# A nanobody against a bacterial zinc-binding protein

The nanobody covers a largely helical surface of a bacterial zinc-binding protein, along with neighbouring loops and the end of the chain. All structures here are computed, and each change in binding reflects how a model rates the variant's interface, not a measurement.

Target: MSEKKSCCCSAAPKLLFACSGGADVGALADQVARKLTADGVAKMFCLAGIGGRVSGILKTTEAASKIVAIDGCPLNCARKSLEEAGFTDFGHVQLADLGFKKGESPVTEERVMTAAMAVAPHFANLS

Starting binder: EVQLAESGGGLVEPGGSLRLSCAASGRTSSIESYGWGRQAPGKQRELVATINDGGYTEYVDSVKGRFTISRDNAKNTVYLQMNSLKPEDTAVYYCNAIIERPDGSLSASWGQGTQVTVSS

Structure prediction before any mutation:
Amino acid sequence: MSEKKSCCCSAAPKLLFACSGGADVGALADQVARKLTADGVAKMFCLAGIGGRVSGILKTTEAASKIVAIDGCPLNCARKSLEEAGFTDFGHVQLADLGFKKGESPVTEERVMTAAMAVAPHFANLS
Amino acid sequence: EVQLAESGGGLVEPGGSLRLSCAASGRTSSIESYGWGRQAPGKQRELVATINDGGYTEYVDSVKGRFTISRDNAKNTVYLQMNSLKPEDTAVYYCNAIIERPDGSLSASWGQGTQVTVSS
């Protein structure tokens, strides 16, 4: 039996983009994206490739079944990067909405888990 | 404010099944989603499954095809049906709710956990 490529019918990827900024909330956004990838909810993709307009990154992102941006930084770098590259149909989680404040939110297992539980439902197809 | 109470944990043999329940009380109309997390001894807590207010679900890879999350809105209860249990599923299982406050911010509520042990 021949196998078709993994994206042939209903397997278009679910992609995460995290700001991964230098502040504690940026590190938190980064760790949440990596946890959801490790747990198999979605695949963390390269935000720098969006910013640099790397064609392979853009093409995969155009084909995604769902896109979520996670921002820890109050500047919303992940959201703005996607918007500047022409993506407008994506979910957005700002960690401040969960009560995490820059300078007061060092990365902990509890914070990563709480944020992951808030982000994961964005990958449910809500039609 | 929302309170969550888990039940249904226990000891089960490999290959067996358990059904966990989590009853929500309080301001349940503000709940955006439910979920289950688990923490095995010596490991970080991990996400297991989530269900949104429309009933659509997501699972981590390690439980796909074996676990099913569901909800009964009339009873404000979320369930986790766990089939084909393996020793690596041994953990304390925690119920979670994500709640939208009136100002649009979100908060999380966690239950106290229920122990699941899979062993001969």

Numbering is sequential along each chain, not by an antibody scheme. Each step makes substitutions in the template, the best binder so far, and is compared with it.

## The central helix and its flanks

How would binding shift if the binder took on Gly35Glu?

Prediction: It would probably weaken greatly. Gly35, in CDR1, only grazes target Met117, and with glutamate the model finds no reliable arrangement of the complex. There may be little room for a side chain here. The template stays.

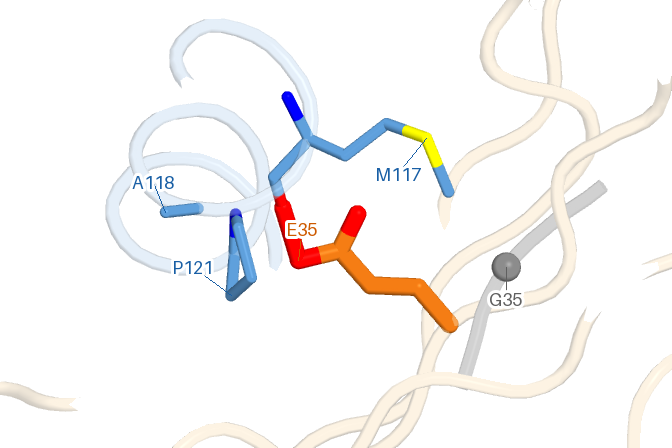
Gly35Glu near target Met117, Ala118 and Pro121, with the old residue gray, the new orange and the target's blue. Only one of the repeated predictions is pictured each time, with dashes for its possible hydrogen bonds; the text follows the consensus of the predictions, so the two can differ.

Do Tyr59Asn and Leu106Ala together leave binding unchanged?

Prediction: Yes, roughly, and neither is kept. In CDR2, Tyr59 brushes target Gly40 and Val41, while asparagine brushes only Gly40. In CDR3, alanine preserves leucine's backbone hydrogen bond to target Asp97 and its packing against Leu98, suggesting that these contacts need no long side chain.

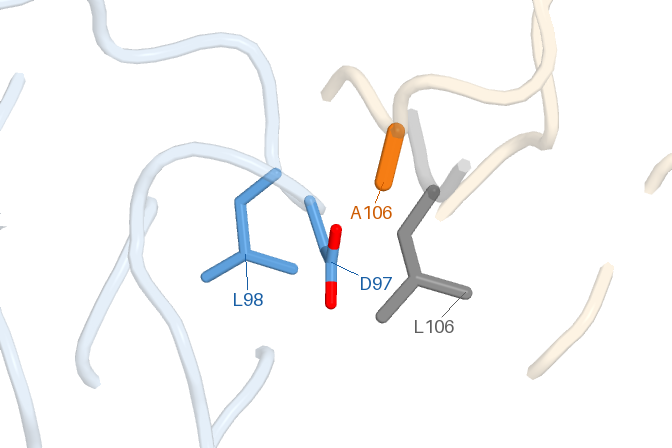
Leu106Ala beside target Asp97 and Leu98.

Is complex formation favoured or disfavoured by Glu58Met?

Prediction: Favoured, and Met58 enters the template. This CDR2 position gives up a salt bridge with target Lys14 and contact with Phe123 to rest against Val41 and Ala124. Binder Leu47 also gains target Met113 and Ala116, and binder Thr57 hydrogen-bonds to target Ser127. A flexible, nonpolar side chain apparently suits this hydrophobic patch better than a charge.

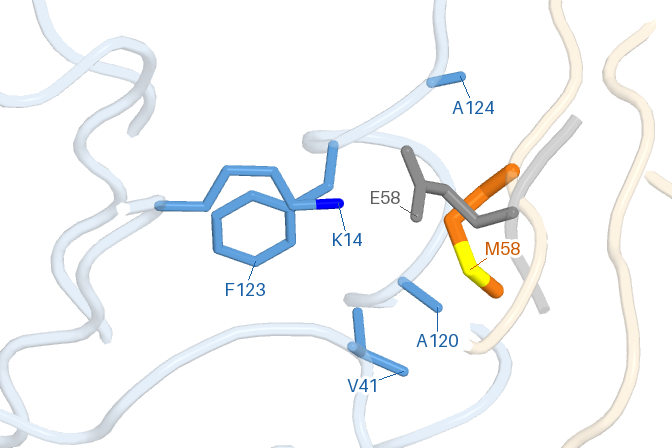
Glu58Met among target Lys14, Val41, Ala120, Phe123 and Ala124.

## CDR3 at the end of a short helix

What would Leu106Asp do to binding?

Prediction: Binding would probably not shift much, so leucine stays. Aspartate lies against target Leu98 as leucine does, and makes a backbone hydrogen bond with Asp97. Elsewhere, a hydrogen bond to target Ser127 passes from binder Thr57 to Gly55. Position 106 may be exposed enough to tolerate a charge.

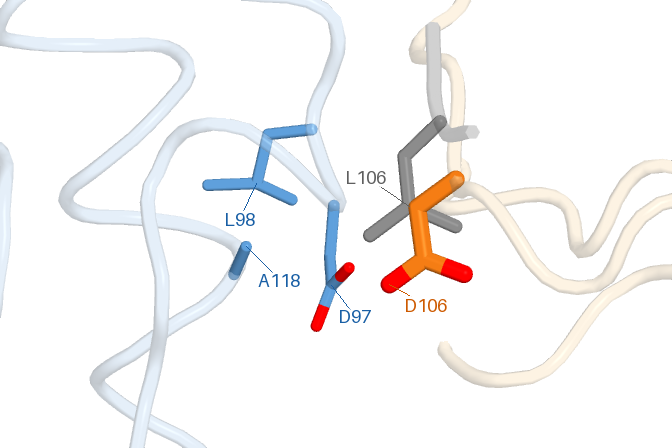
Leu106Asp with target Asp97, Leu98 and Ala118.

Does Ser105Thr leave binding unchanged?

Prediction: No, binding goes up, and Thr105 is carried forward. Serine, in CDR3, only skims target Asp97 and Gly99, whereas threonine sits against Asp97. Its extra methyl group plausibly closes a small gap, although binder Thr57 loses its hydrogen bond to target Ser127.

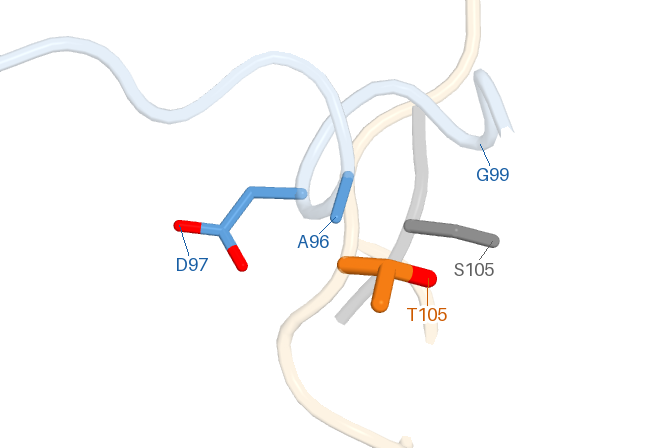
Ser105Thr near target Ala96, Asp97 and Gly99.

## CDR1, CDR2 and the target's last residues

Is complex formation favoured or disfavoured by Gly35Trp?

Prediction: Strongly disfavoured, so glycine stays. Tryptophan turns a glancing contact with target Met117 into real packing, and CDR3 gains contacts with target Thr114 and Leu98. However, framework residues Gln44, Arg45 and Leu47 lose their packing against target Glu109, Met113 and Lys35, respectively. The bulky ring probably pushes the binder out of position.

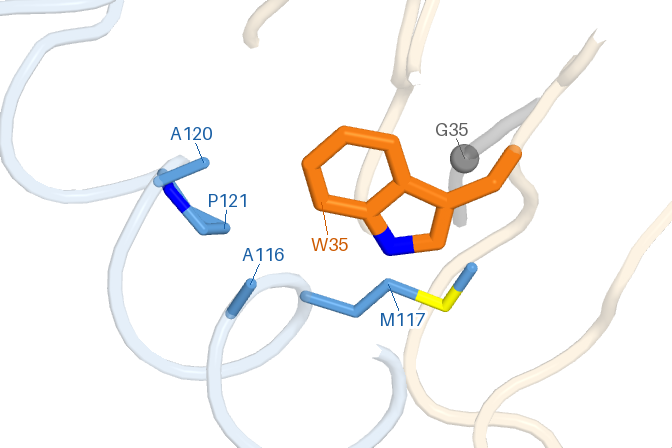
Gly35Trp with target Ala116, Met117, Ala120 and Pro121.

How would binding shift with Ser33Ala and Thr57Tyr together?

Prediction: It would likely weaken sharply, and both are dropped. In CDR1, alanine loses serine's light touch on target Pro121. In CDR2, Thr57 makes a backbone hydrogen bond with target Asn125 and lies against Ser127, while tyrosine merely grazes Ala124 and Asn125. Binder Leu47 also leaves target Lys35 and Leu36. The two substitutions' effects cannot be separated.

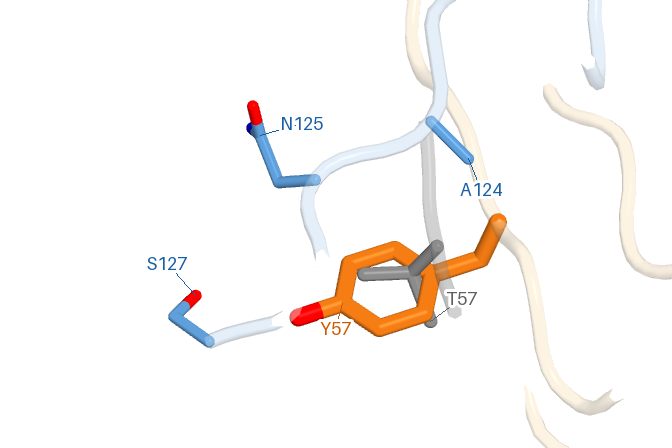
Thr57Tyr beside target Ala124, Asn125 and Ser127.

Does Gly35Lys leave binding unchanged?

Prediction: No, binding falls steeply, and the template stands. Glycine's slight contact with target Met117 gives way to a complex the model cannot place with confidence. Since both charges and an aromatic ring fare badly, size is the likeliest shared problem.

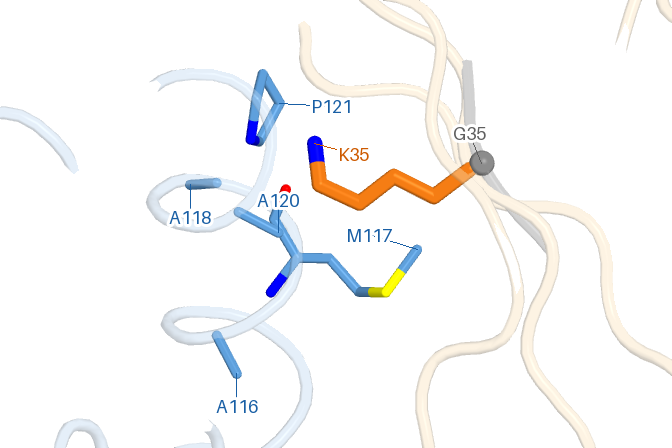
Gly35Lys, laid onto the template's pose, near target Ala116, Met117, Ala120 and Pro121.

Is complex formation favoured or disfavoured by Tyr56Gln with Ala108Ser?

Prediction: Favoured, and both join the template. In CDR2, tyrosine lies against target Ala124, Asn125 and Leu126, while glutamine only brushes Ala124 and Leu126. In CDR3, serine keeps alanine's contact with target Thr114. These contacts do not explain the gain, and neither substitution can be credited alone.

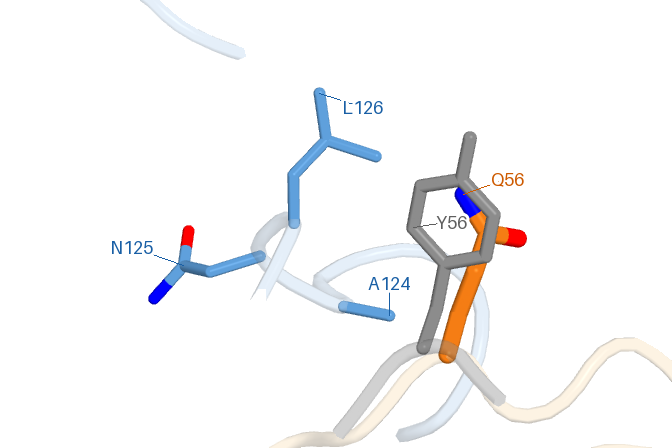
Tyr56Gln beside target Ala124, Asn125 and Leu126.

How would binding respond to Ser33Thr?

Prediction: It would likely weaken, so serine stays. Both residues just reach target Pro121, but with threonine, binder Leu47 loses target Lys35 and binder Ser108 loses target Thr114. The branched side chain may subtly alter how the binder sits.

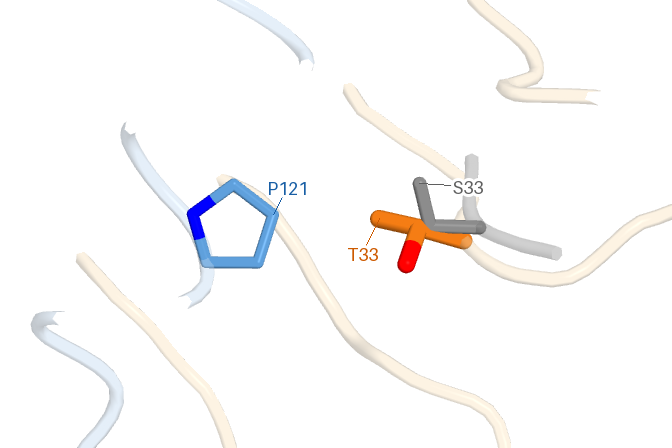
Ser33Thr next to target Pro121.

Does Ser33Gly leave binding unchanged?

Prediction: No, binding goes down, and serine is again retained. Glycine makes no steady contact where serine grazes target Pro121, and binder Met58 loses its packing against target Phe123. With larger and smaller residues both doing worse, serine may help shape CDR1, though its faint contact cannot establish this.

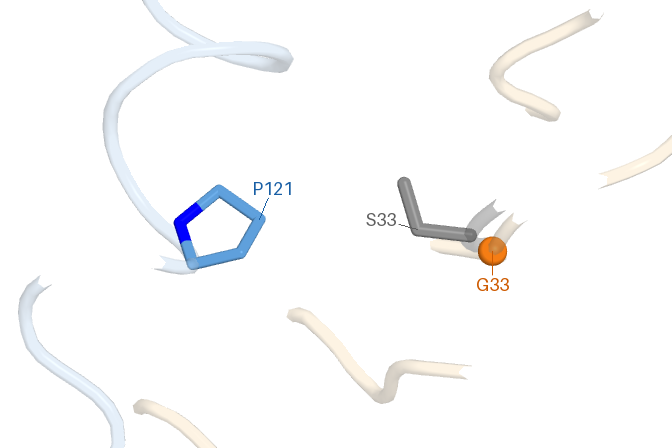
Ser33Gly next to target Pro121.

## CDR3 along the central helix

Is complex formation favoured or disfavoured by Leu106Ile?

Prediction: Favoured, and Ile106 is adopted. Isoleucine still rests on target Leu98, but the backbone hydrogen bond moves from Asp97 to Leu98. Binder Thr105 likewise shifts onto Leu98, binder Ser108 gains a hydrogen bond to target Thr114, and binder Glu46 meets target Asp39. As alanine and aspartate change little here, the benefit may come from branching near the backbone, which could reposition the loop.

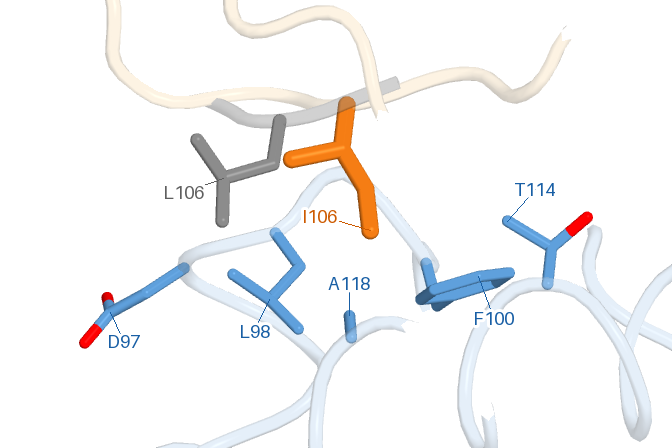
Leu106Ile among target Asp97, Leu98, Phe100, Thr114 and Ala118.

How would binding shift if the binder took on Ser108Lys?

Prediction: It would probably weaken drastically, so Ser108 remains. Serine nestles against target Thr114 and hydrogen-bonds to it, whereas lysine yields no dependable pose. A site that accepts alanine and serine may be too tight for a long, charged side chain.

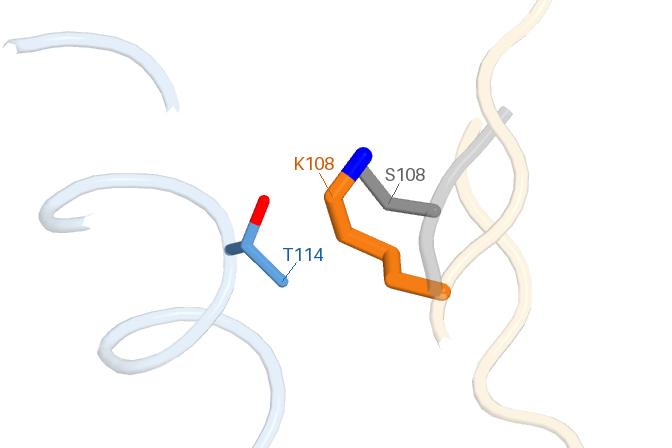
Ser108Lys beside target Thr114.

Do Gly35Gln and Asn96Ser together leave binding unchanged?

Prediction: No, binding drops sharply, and neither is kept. Glutamine presses on target Met117, which glycine only grazes, while serine at CDR3 position 96 largely gives up asparagine's contact with it. Binder Leu47 loses target Lys35 and Leu36, and binder Glu46 loses target Asp39. Crowding at position 35 would fit the earlier steps, but Asn96Ser may contribute.

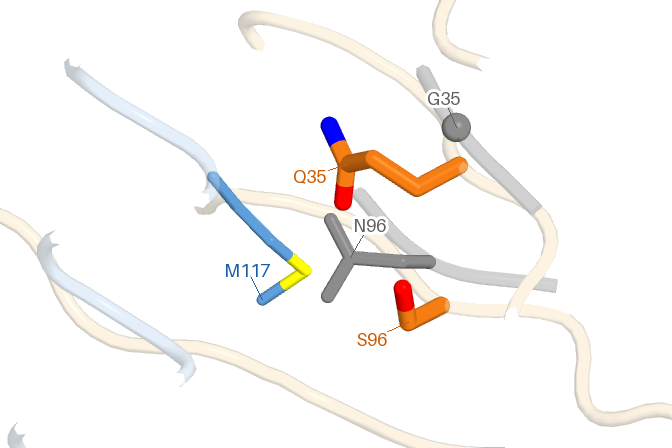
Gly35Gln and Asn96Ser around target Met117.

Is complex formation favoured or disfavoured by Asn96Phe?

Prediction: Heavily disfavoured, so asparagine stays. Both side chains lie against target Met117, and binder Ile106 gains target Thr114, but binder Glu46 and Leu47 lose the same contacts as in the previous step. Phenylalanine is generally a good partner for methionine, yet here it seems to tilt the framework away from the target.

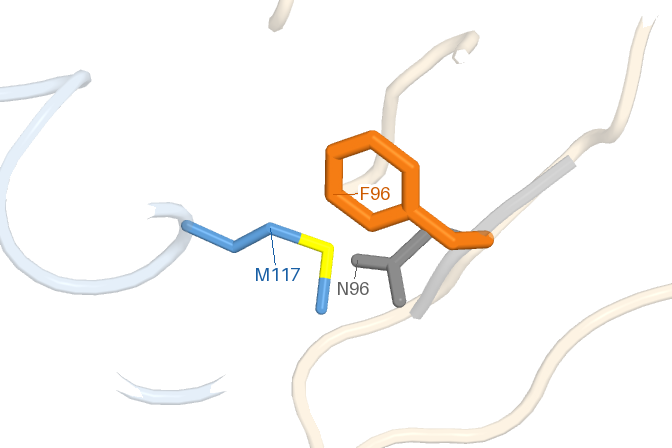
Asn96Phe beside target Met117.

## What this target wants

The best design carries Tyr56Gln, Glu58Met, Ser105Thr, Leu106Ile and Ala108Ser. Its modelled interface is confident, and it is predicted to bind far better than the starting binder.

Final binder: EVQLAESGGGLVEPGGSLRLSCAASGRTSSIESYGWGRQAPGKQRELVATINDGGQTMYVDSVKGRFTISRDNAKNTVYLQMNSLKPEDTAVYYCNAIIERPDGTISSSWGQGTQVTVSS

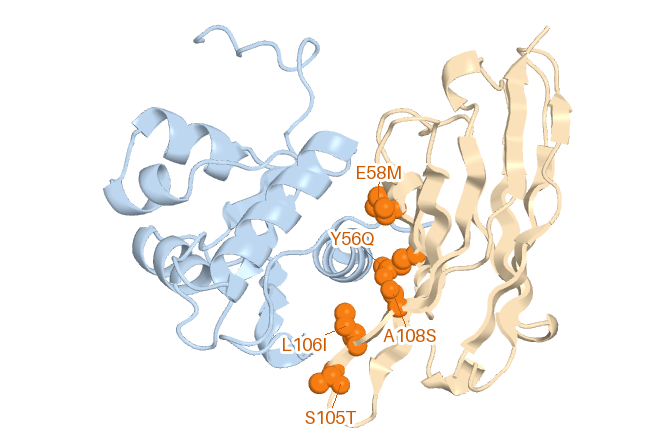
The final complex, with the target pale blue, the binder pale orange and the side chains that differ from the start as orange spheres.

The predictions favour a close fit around target Met113 and Met117, which binder Leu47 and Trp110 both cover, with Asn96 and Ile98 also on Met117. Nonpolar Leu47 reaches across to target Lys35, Leu36 and Asp39, and several poorer variants loosen this grip.

Around that core, they favour methionine at binder position 58 for the hydrophobic patch of target Val41, Ala120, Phe123 and Ala124, and branched Thr105 and Ile106 against target Leu98. Position 108 suits a small residue beside target Thr114. Gln56 and Ser108 are supported only as a pair, and Ser33 and Thr57 are best left alone.

Above all, the predictions argue against bulk at binder positions 35, 96 and 108, where a larger side chain can disturb the fit of the whole interface.